Changes to a minibinder against a Pseudomonas receiver domain

The target was the cyclic-phosphate processing Receiver domain-containing protein from Pseudomonas.

Target sequence: MKVFLDDERPTPDGWIRAYWLDEVISLLLTGSVRLLSLDHDLGDDQRGTGYDVILWIEREVALNGFSPPTILIHSANPAAAQRMNAGVESVLRLVSESAKNLEVINERNGLWR

Starting binder: NLYEILQKMLRIIIEIMMELLRIMEEELQQGGGDDEEIEELAEIYQGLLRIMKALMRIMREVEEEEQQ

Computed backbone of the complex, before any changes:
Amino acid sequence: MKVFLDDERPTPDGWIRAYWLDEVISLLLTGSVRLLSLDHDLGDDQRGTGYDVILWIEREVALNGFSPPTILIHSANPAAAQRMNAGVESVLRLVSESAKNLEVINERNGLWR
Amino acid sequence: NLYEILQKMLRIIIEIMMELLRIMEEELQQGGGDDEEIEELAEIYQGLLRIMKALMRIMREVEEEEQQ
């Protein structure tokens, strides 16, 4: 599944359009999203931005060992794109740290075998 | 030492993965929907992600062996 989060741009062929943060989260929870491309500005900041998707993924990687999709950024806003790229790099570092932390936590609690 | 070498490898892998993302982003913008190259690069990216997880497991095992 390839998901394109945008409120204005045409959806690329073979991609599924999402408009809002909650829609992307629902799709991510299926475990079937392989590619995710994010705009930042979705027309109503009270309903979230593309950056909020990256923060949700980051949290789920850190807390639950979520395996992130390939995350692409297509924002035309340079400042937003820079923040989102930094967030994606943070997700990758957390994938590494989360695996190590889960093993340490399991060992301390006696949950590993 | 081995642990420091593995940490440097993880940082290099992340840098490669971020470069792969930039390439895919440019192709999506310019290609307008030609996904074949993007999907190939995404498979490589996901392969690197799996390698990162395996390296962390190896680093954990090395630490445990040194404590025995």

Structures and outcomes alike were computed, so a prediction rather than an assay decided each verdict.

In trial 1, the binder's Met24Leu, Glu25Gln and Gly33Asp form was predicted to perform far worse than the starting design. The shorter Leu24 kept target Leu72 but lost Thr70, while Gln25 preserved the hydrogen bond to the backbone of target Ile73. In the binder's loop, Asp33 made no lasting contact, and Asp35 let go of target Lys2 and Trp15. The start remained the working design.

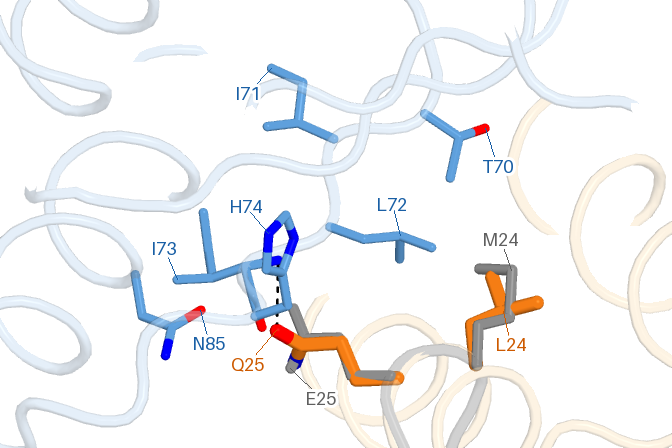
Glu25Gln and Met24Leu near target Thr70, Leu72 and Ile73, with old side chains gray, new ones orange and target residues blue. Each close-up shows one of several predicted models, with close polar atoms joined by dashes; the discussion ignores those that don't recur across predictions.

Trial 2 tested Leu10Glu, Gln46Leu and Met56Phe, and the computed verdict was neutral. Glu10 formed a salt bridge with target Arg93, perhaps offsetting the hydrogen bonds to target Pro68 and Thr70 that a leucine side chain at 46 could not make. Phe56 traded target Lys100 for Glu97.

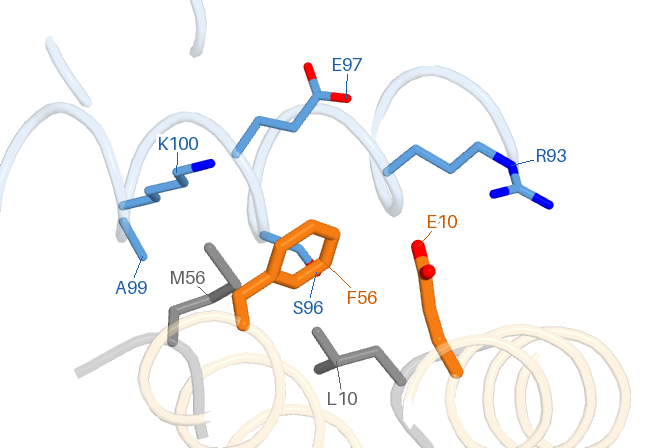
Met56Phe and Leu10Glu near target Arg93, Ser96, Glu97 and Lys100.

What Tyr3His, Glu25Ile and Leu49Glu produced in trial 3 was much weaker predicted binding. The original residues had hydrogen-bonded to target Lys100 and Ile73 and rested against Pro68 and Val95. The variant could not be placed reliably, leaving the cause unresolved.

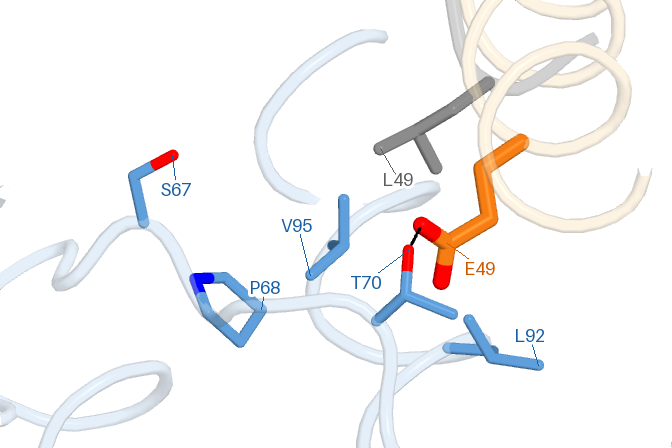
Leu49Glu near target Pro68, Leu92 and Val95.

The trial 4 variant, with Ile14His, Leu49Glu and Glu63Asp, was predicted to bind about as well as the working design. His14 still lay against target Leu92 and Arg93, Glu49 only grazed target Val95, and Asp63 lost the salt bridge to target Lys100. Leu49Glu alone therefore seemed unlikely to explain the previous loss.

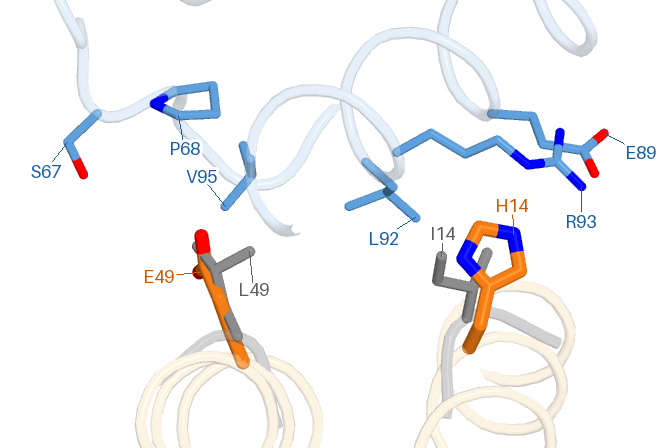
Ile14His and Leu49Glu near target Leu92, Arg93 and Val95.

In trial 5, Gly32Leu, Glu63Pro and Glu64Asp seemed to leave modelled complex formation unaffected. None of the new residues held a target contact. An attraction to target Lys100 and a repulsion from target Glu107 both disappeared, so they may have cancelled or mattered little.

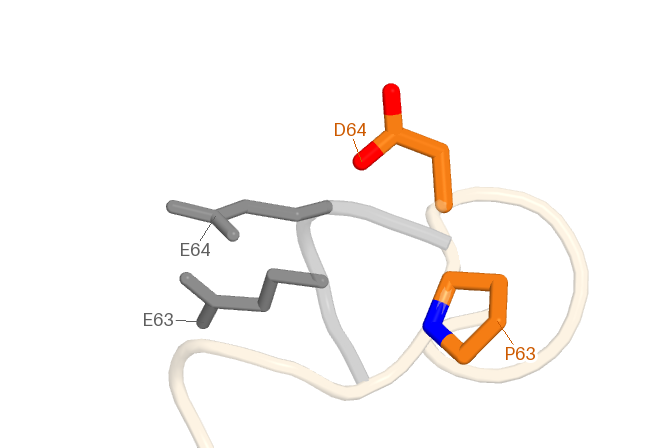
Glu64Asp and Glu63Pro, with the old binder laid onto the new pose and no target residue close enough to draw.

The Ile14Leu, Leu21Ala and Glu43Pro form in trial 6 was predicted to perform on a par with the working design. Leu14 kept target Leu92, while the small Ala21 only brushed target Leu72. New contacts, including binder Leu28 with target Phe4, may have compensated.

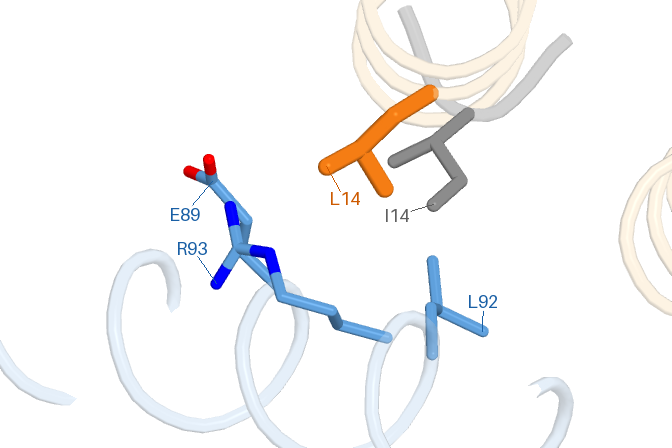
Ile14Leu near target Glu89, Leu92 and Arg93.

Trial 7 tested Leu21Ile, Met24Val and Leu49Tyr, and the computed verdict was a large loss. The old side chains had covered target Pro68, Thr70, Leu72 and Val95. Beta-branched residues in a helix and a bulky ring might have spoiled that fit, but no trustworthy complex emerged to show it.

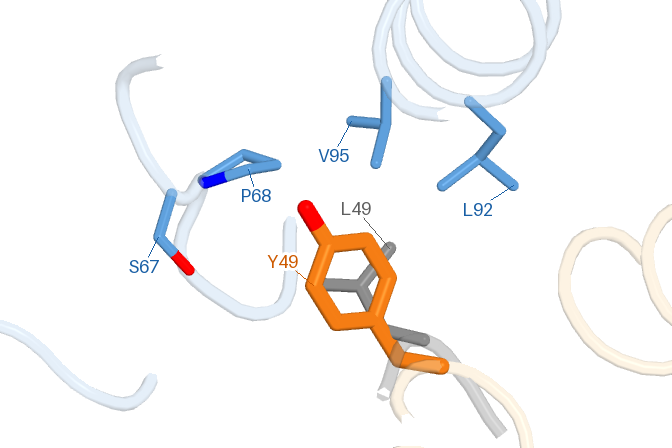
Leu49Tyr near target Pro68, Leu92 and Val95, with the variant laid onto the earlier design's pose.

In trial 8, Leu28Val, Ile38Glu and Arg60Lys produced much weaker predicted binding. The replaced residues had met target Pro12, Trp15, Leu35 and Glu103. Shrinking one hydrophobic side chain and charging another plausibly hurt, though the variant's placement was too uncertain to tell.

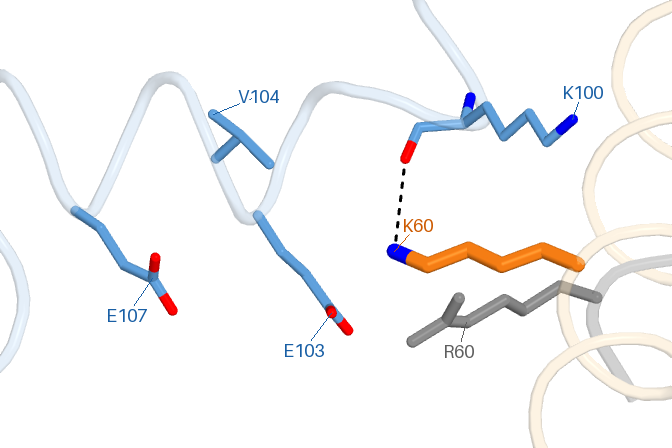
Arg60Lys near target Lys100, Glu103 and Glu107.

The trial 9 variant, with Gln46Glu, Met52Leu and Glu63Lys, was predicted to be a stronger binder. On the binder's second helix, Glu46 exchanged hydrogen bonds to target Pro68 and Thr70 for a salt bridge with Arg34. Leu52 shifted from target Ser96 to the hydrophobic Leu92, and Lys63 gave up the pairing with target Lys100. Either new match could have helped, but neither was isolated. All three changes entered the working design.

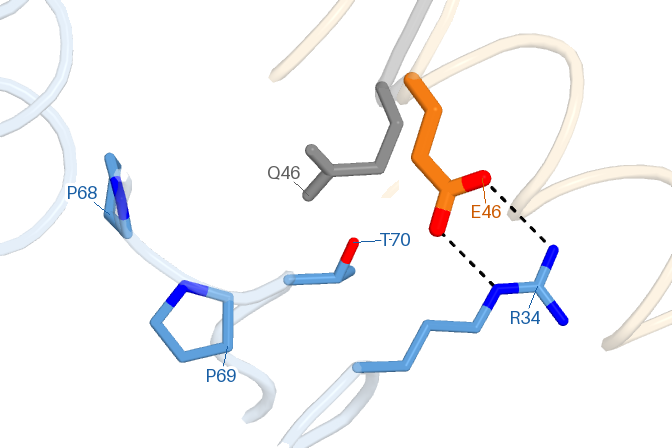
Gln46Glu near target Arg34, Pro68 and Thr70.

In trial 10, Leu28Phe, Asp34Gly and Lys53Glu seemed to disfavor modelled complex formation. Phe28 kept target Pro12 and Trp15 and added Phe4 and Ser37, while binder position 34 remained without a lasting contact. However, Glu53 lost the hydrogen bond to target Ser67, and binder Glu46 lay less snugly against target Arg34, which may have outweighed the ring's reach.

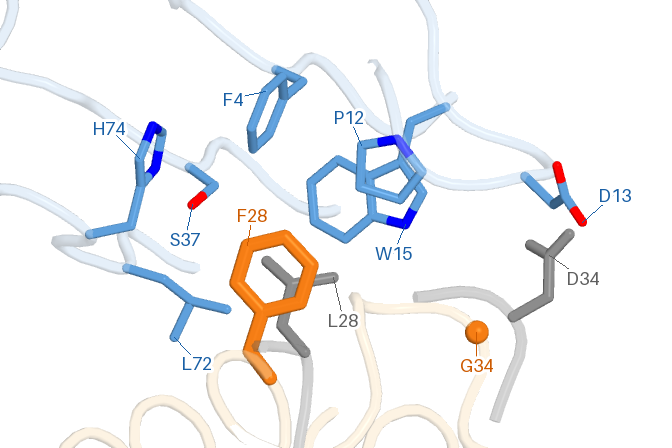
Leu28Phe and Asp34Gly near target Phe4, Pro12, Asp13 and Trp15.

The Glu15Arg, Lys53Glu and Met56Ala form in trial 11 was predicted to perform about as well as the working design. Arg15 did not engage the target, and this time Glu53 kept the hydrogen bond to target Ser67. Ala56 still reached target Ser96, suggesting that methionine's length was unnecessary.

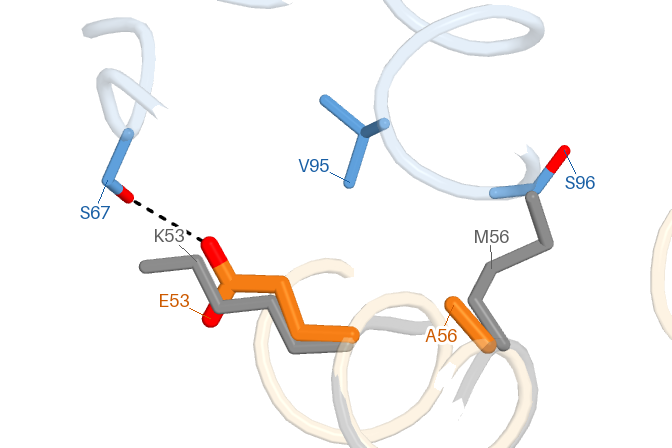
Lys53Glu and Met56Ala near target Ser67, Val95 and Ser96, with the old binder laid onto the new pose.

Trial 12 tested Lys8Ala, Leu28Phe and Met56Ala, and the computed verdict was a gain. Phe28, late in the first helix, spread across target Phe4, Pro12, Trp15, Ser37 and Leu72, a largely nonpolar patch suited to an aromatic ring. Ala56 and binder Met59 met target Lys100, while Ala8 had no lasting contact. Both Phe28 and Ala56 had appeared earlier without a gain, so the benefit seemed to depend on the combination. This became the working design.

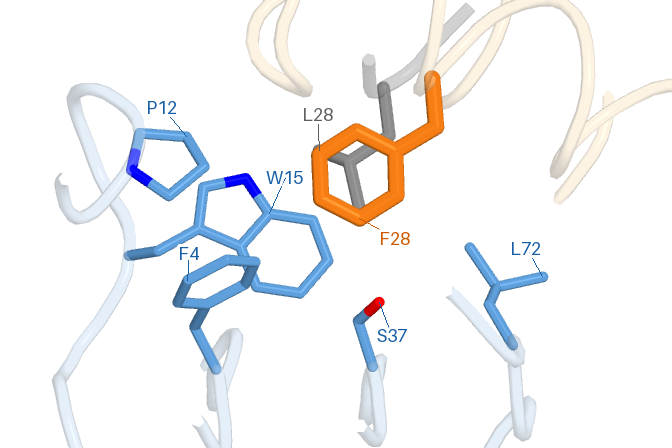
Leu28Phe near target Phe4, Pro12, Trp15, Ser37 and Leu72.

What Glu25Gln, Lys53Glu and Lys63Ala produced in trial 13 was weaker predicted binding. Gln25 kept its hydrogen bond to target Ile73, Glu53 slipped off target Val95, and Ala63 remained free. Packing against target Arg34, Lys100 and Glu103 also diminished. Gln25 had now featured in two losses, although its own contacts explained neither.

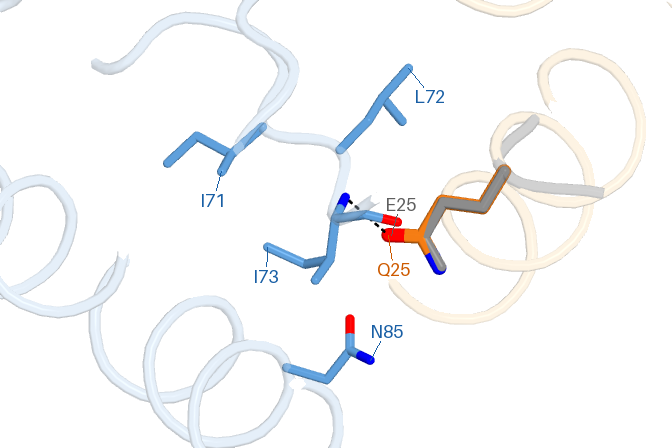
Glu25Gln near target Leu72, Ile73 and Asn85.

The trial 14 variant, with Ala42Pro, Glu43Ala and Arg60Ile, was predicted to be a weaker binder. Contacts at binder positions 42 and 43 were unchanged, but Ile60 could not keep arginine's salt bridge to target Glu103, and binder Phe28 lost target Leu72. The missing charge pair or helix strain from proline could have been responsible.

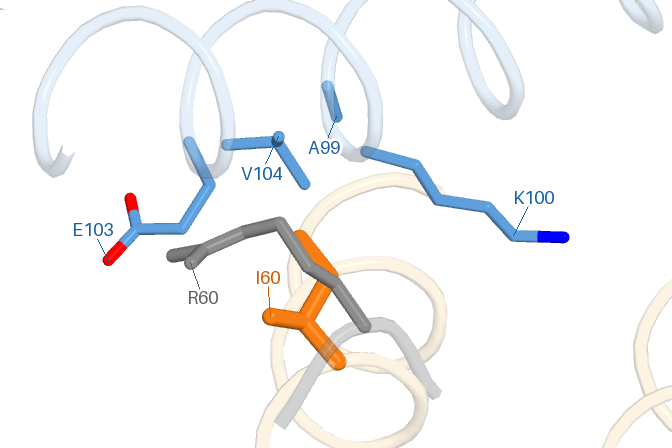
Arg60Ile near target Lys100 and Glu103.

In trial 15, Leu21Glu, Phe28Met and Tyr45Trp seemed to leave modelled complex formation unchanged. Met28 retained target Phe4, Trp15 and Ser37 but not Pro12 or Leu72. Possibly in compensation, Glu21 leaned on target Leu72, and the larger Trp45 extended from target Thr70 to Pro69 and Leu92.

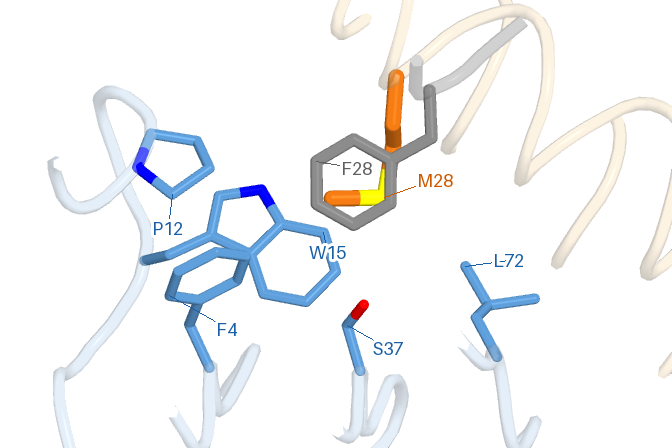
Phe28Met near target Phe4, Trp15 and Ser37.

The Glu25Ile, Glu39Tyr and Arg60Ser form in trial 16 was predicted to perform worse than the working design. Ile25 lost the hydrogen bond to target Ile73. Tyr39 replaced salt bridges to target Lys2 and Arg34 with a hydrogen bond to Lys2 and packing against Lys2 and Leu35, and Ser60 no longer reached target Glu103. Neutral side chains apparently substituted poorly for these charged ones.

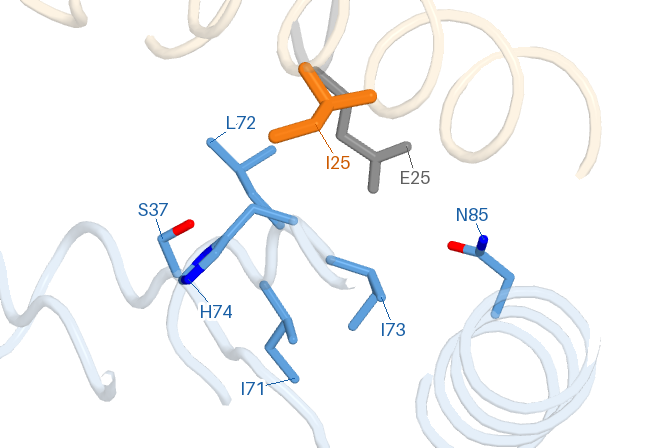
Glu25Ile near target Leu72, Ile73 and His74.

Trial 17 tested Met24Val, Phe28Asn and Gly32Tyr, and the computed verdict was a loss. Val24 fell short of target Thr70, and the small, polar Asn28 left the aromatic patch, merely skimming target His74. Tyr32 reached target Pro12 from the loop, apparently too little to make up the difference.

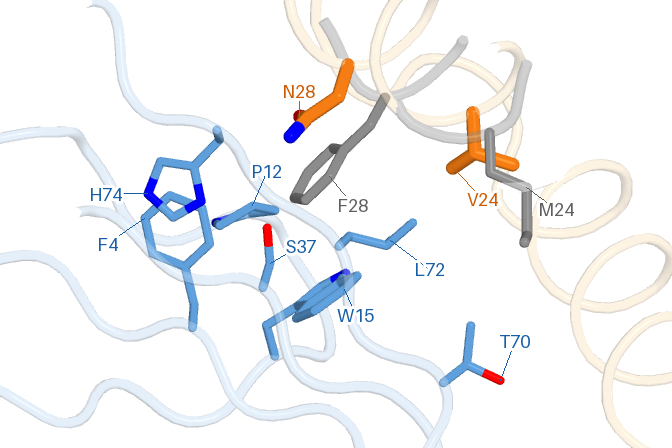
Phe28Asn and Met24Val near target Phe4, Trp15, Thr70 and His74.

The best design overall came from trial 12 and carried Lys8Ala, Leu28Phe, Gln46Glu, Met52Leu, Met56Ala and Glu63Lys.

Final binder: NLYEILQAMLRIIIEIMMELLRIMEEEFQQGGGDDEEIEELAEIYEGLLRILKALARIMREVKEEEQQ

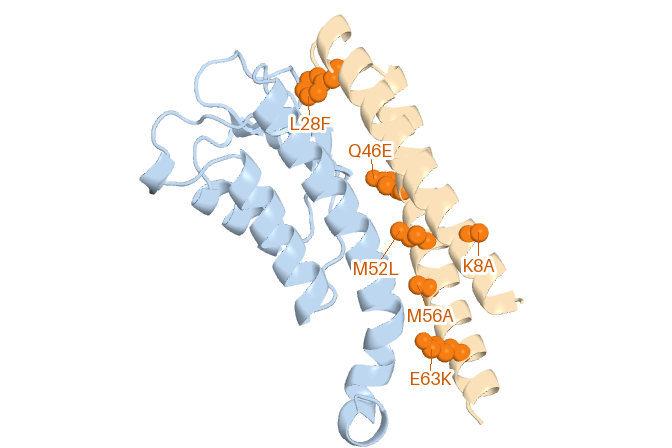
The final complex, with the target pale blue, the binder pale orange and side chains that differ from the start as orange spheres.

Because changes always came in threes, preferences at single positions remained inferences. On the binder's first helix, the predictions favored a large hydrophobic residue at 28 against target Phe4, Pro12 and Trp15, a long Met24 over target Thr70 and Leu72, and Glu25 at the backbone of target Ile73. Binder Ile14, Met17 and Met18 covered the target helix around Val88 and Leu92.

On the second helix, they favored complementary charges: Glu39 and Glu46 facing the basic target residues Lys2 and Arg34, and Arg60 facing target Glu103. Binder Lys53 supplied a hydrogen bond to target Ser67, leucine suited 52 and alanine sufficed at 56, while 14 and 63 tolerated several substitutions. The predictions argued against a small or polar residue at binder position 28, and against replacing Met24, Glu25 or Arg60, since every trial that did so fared worse, even with similar side chains.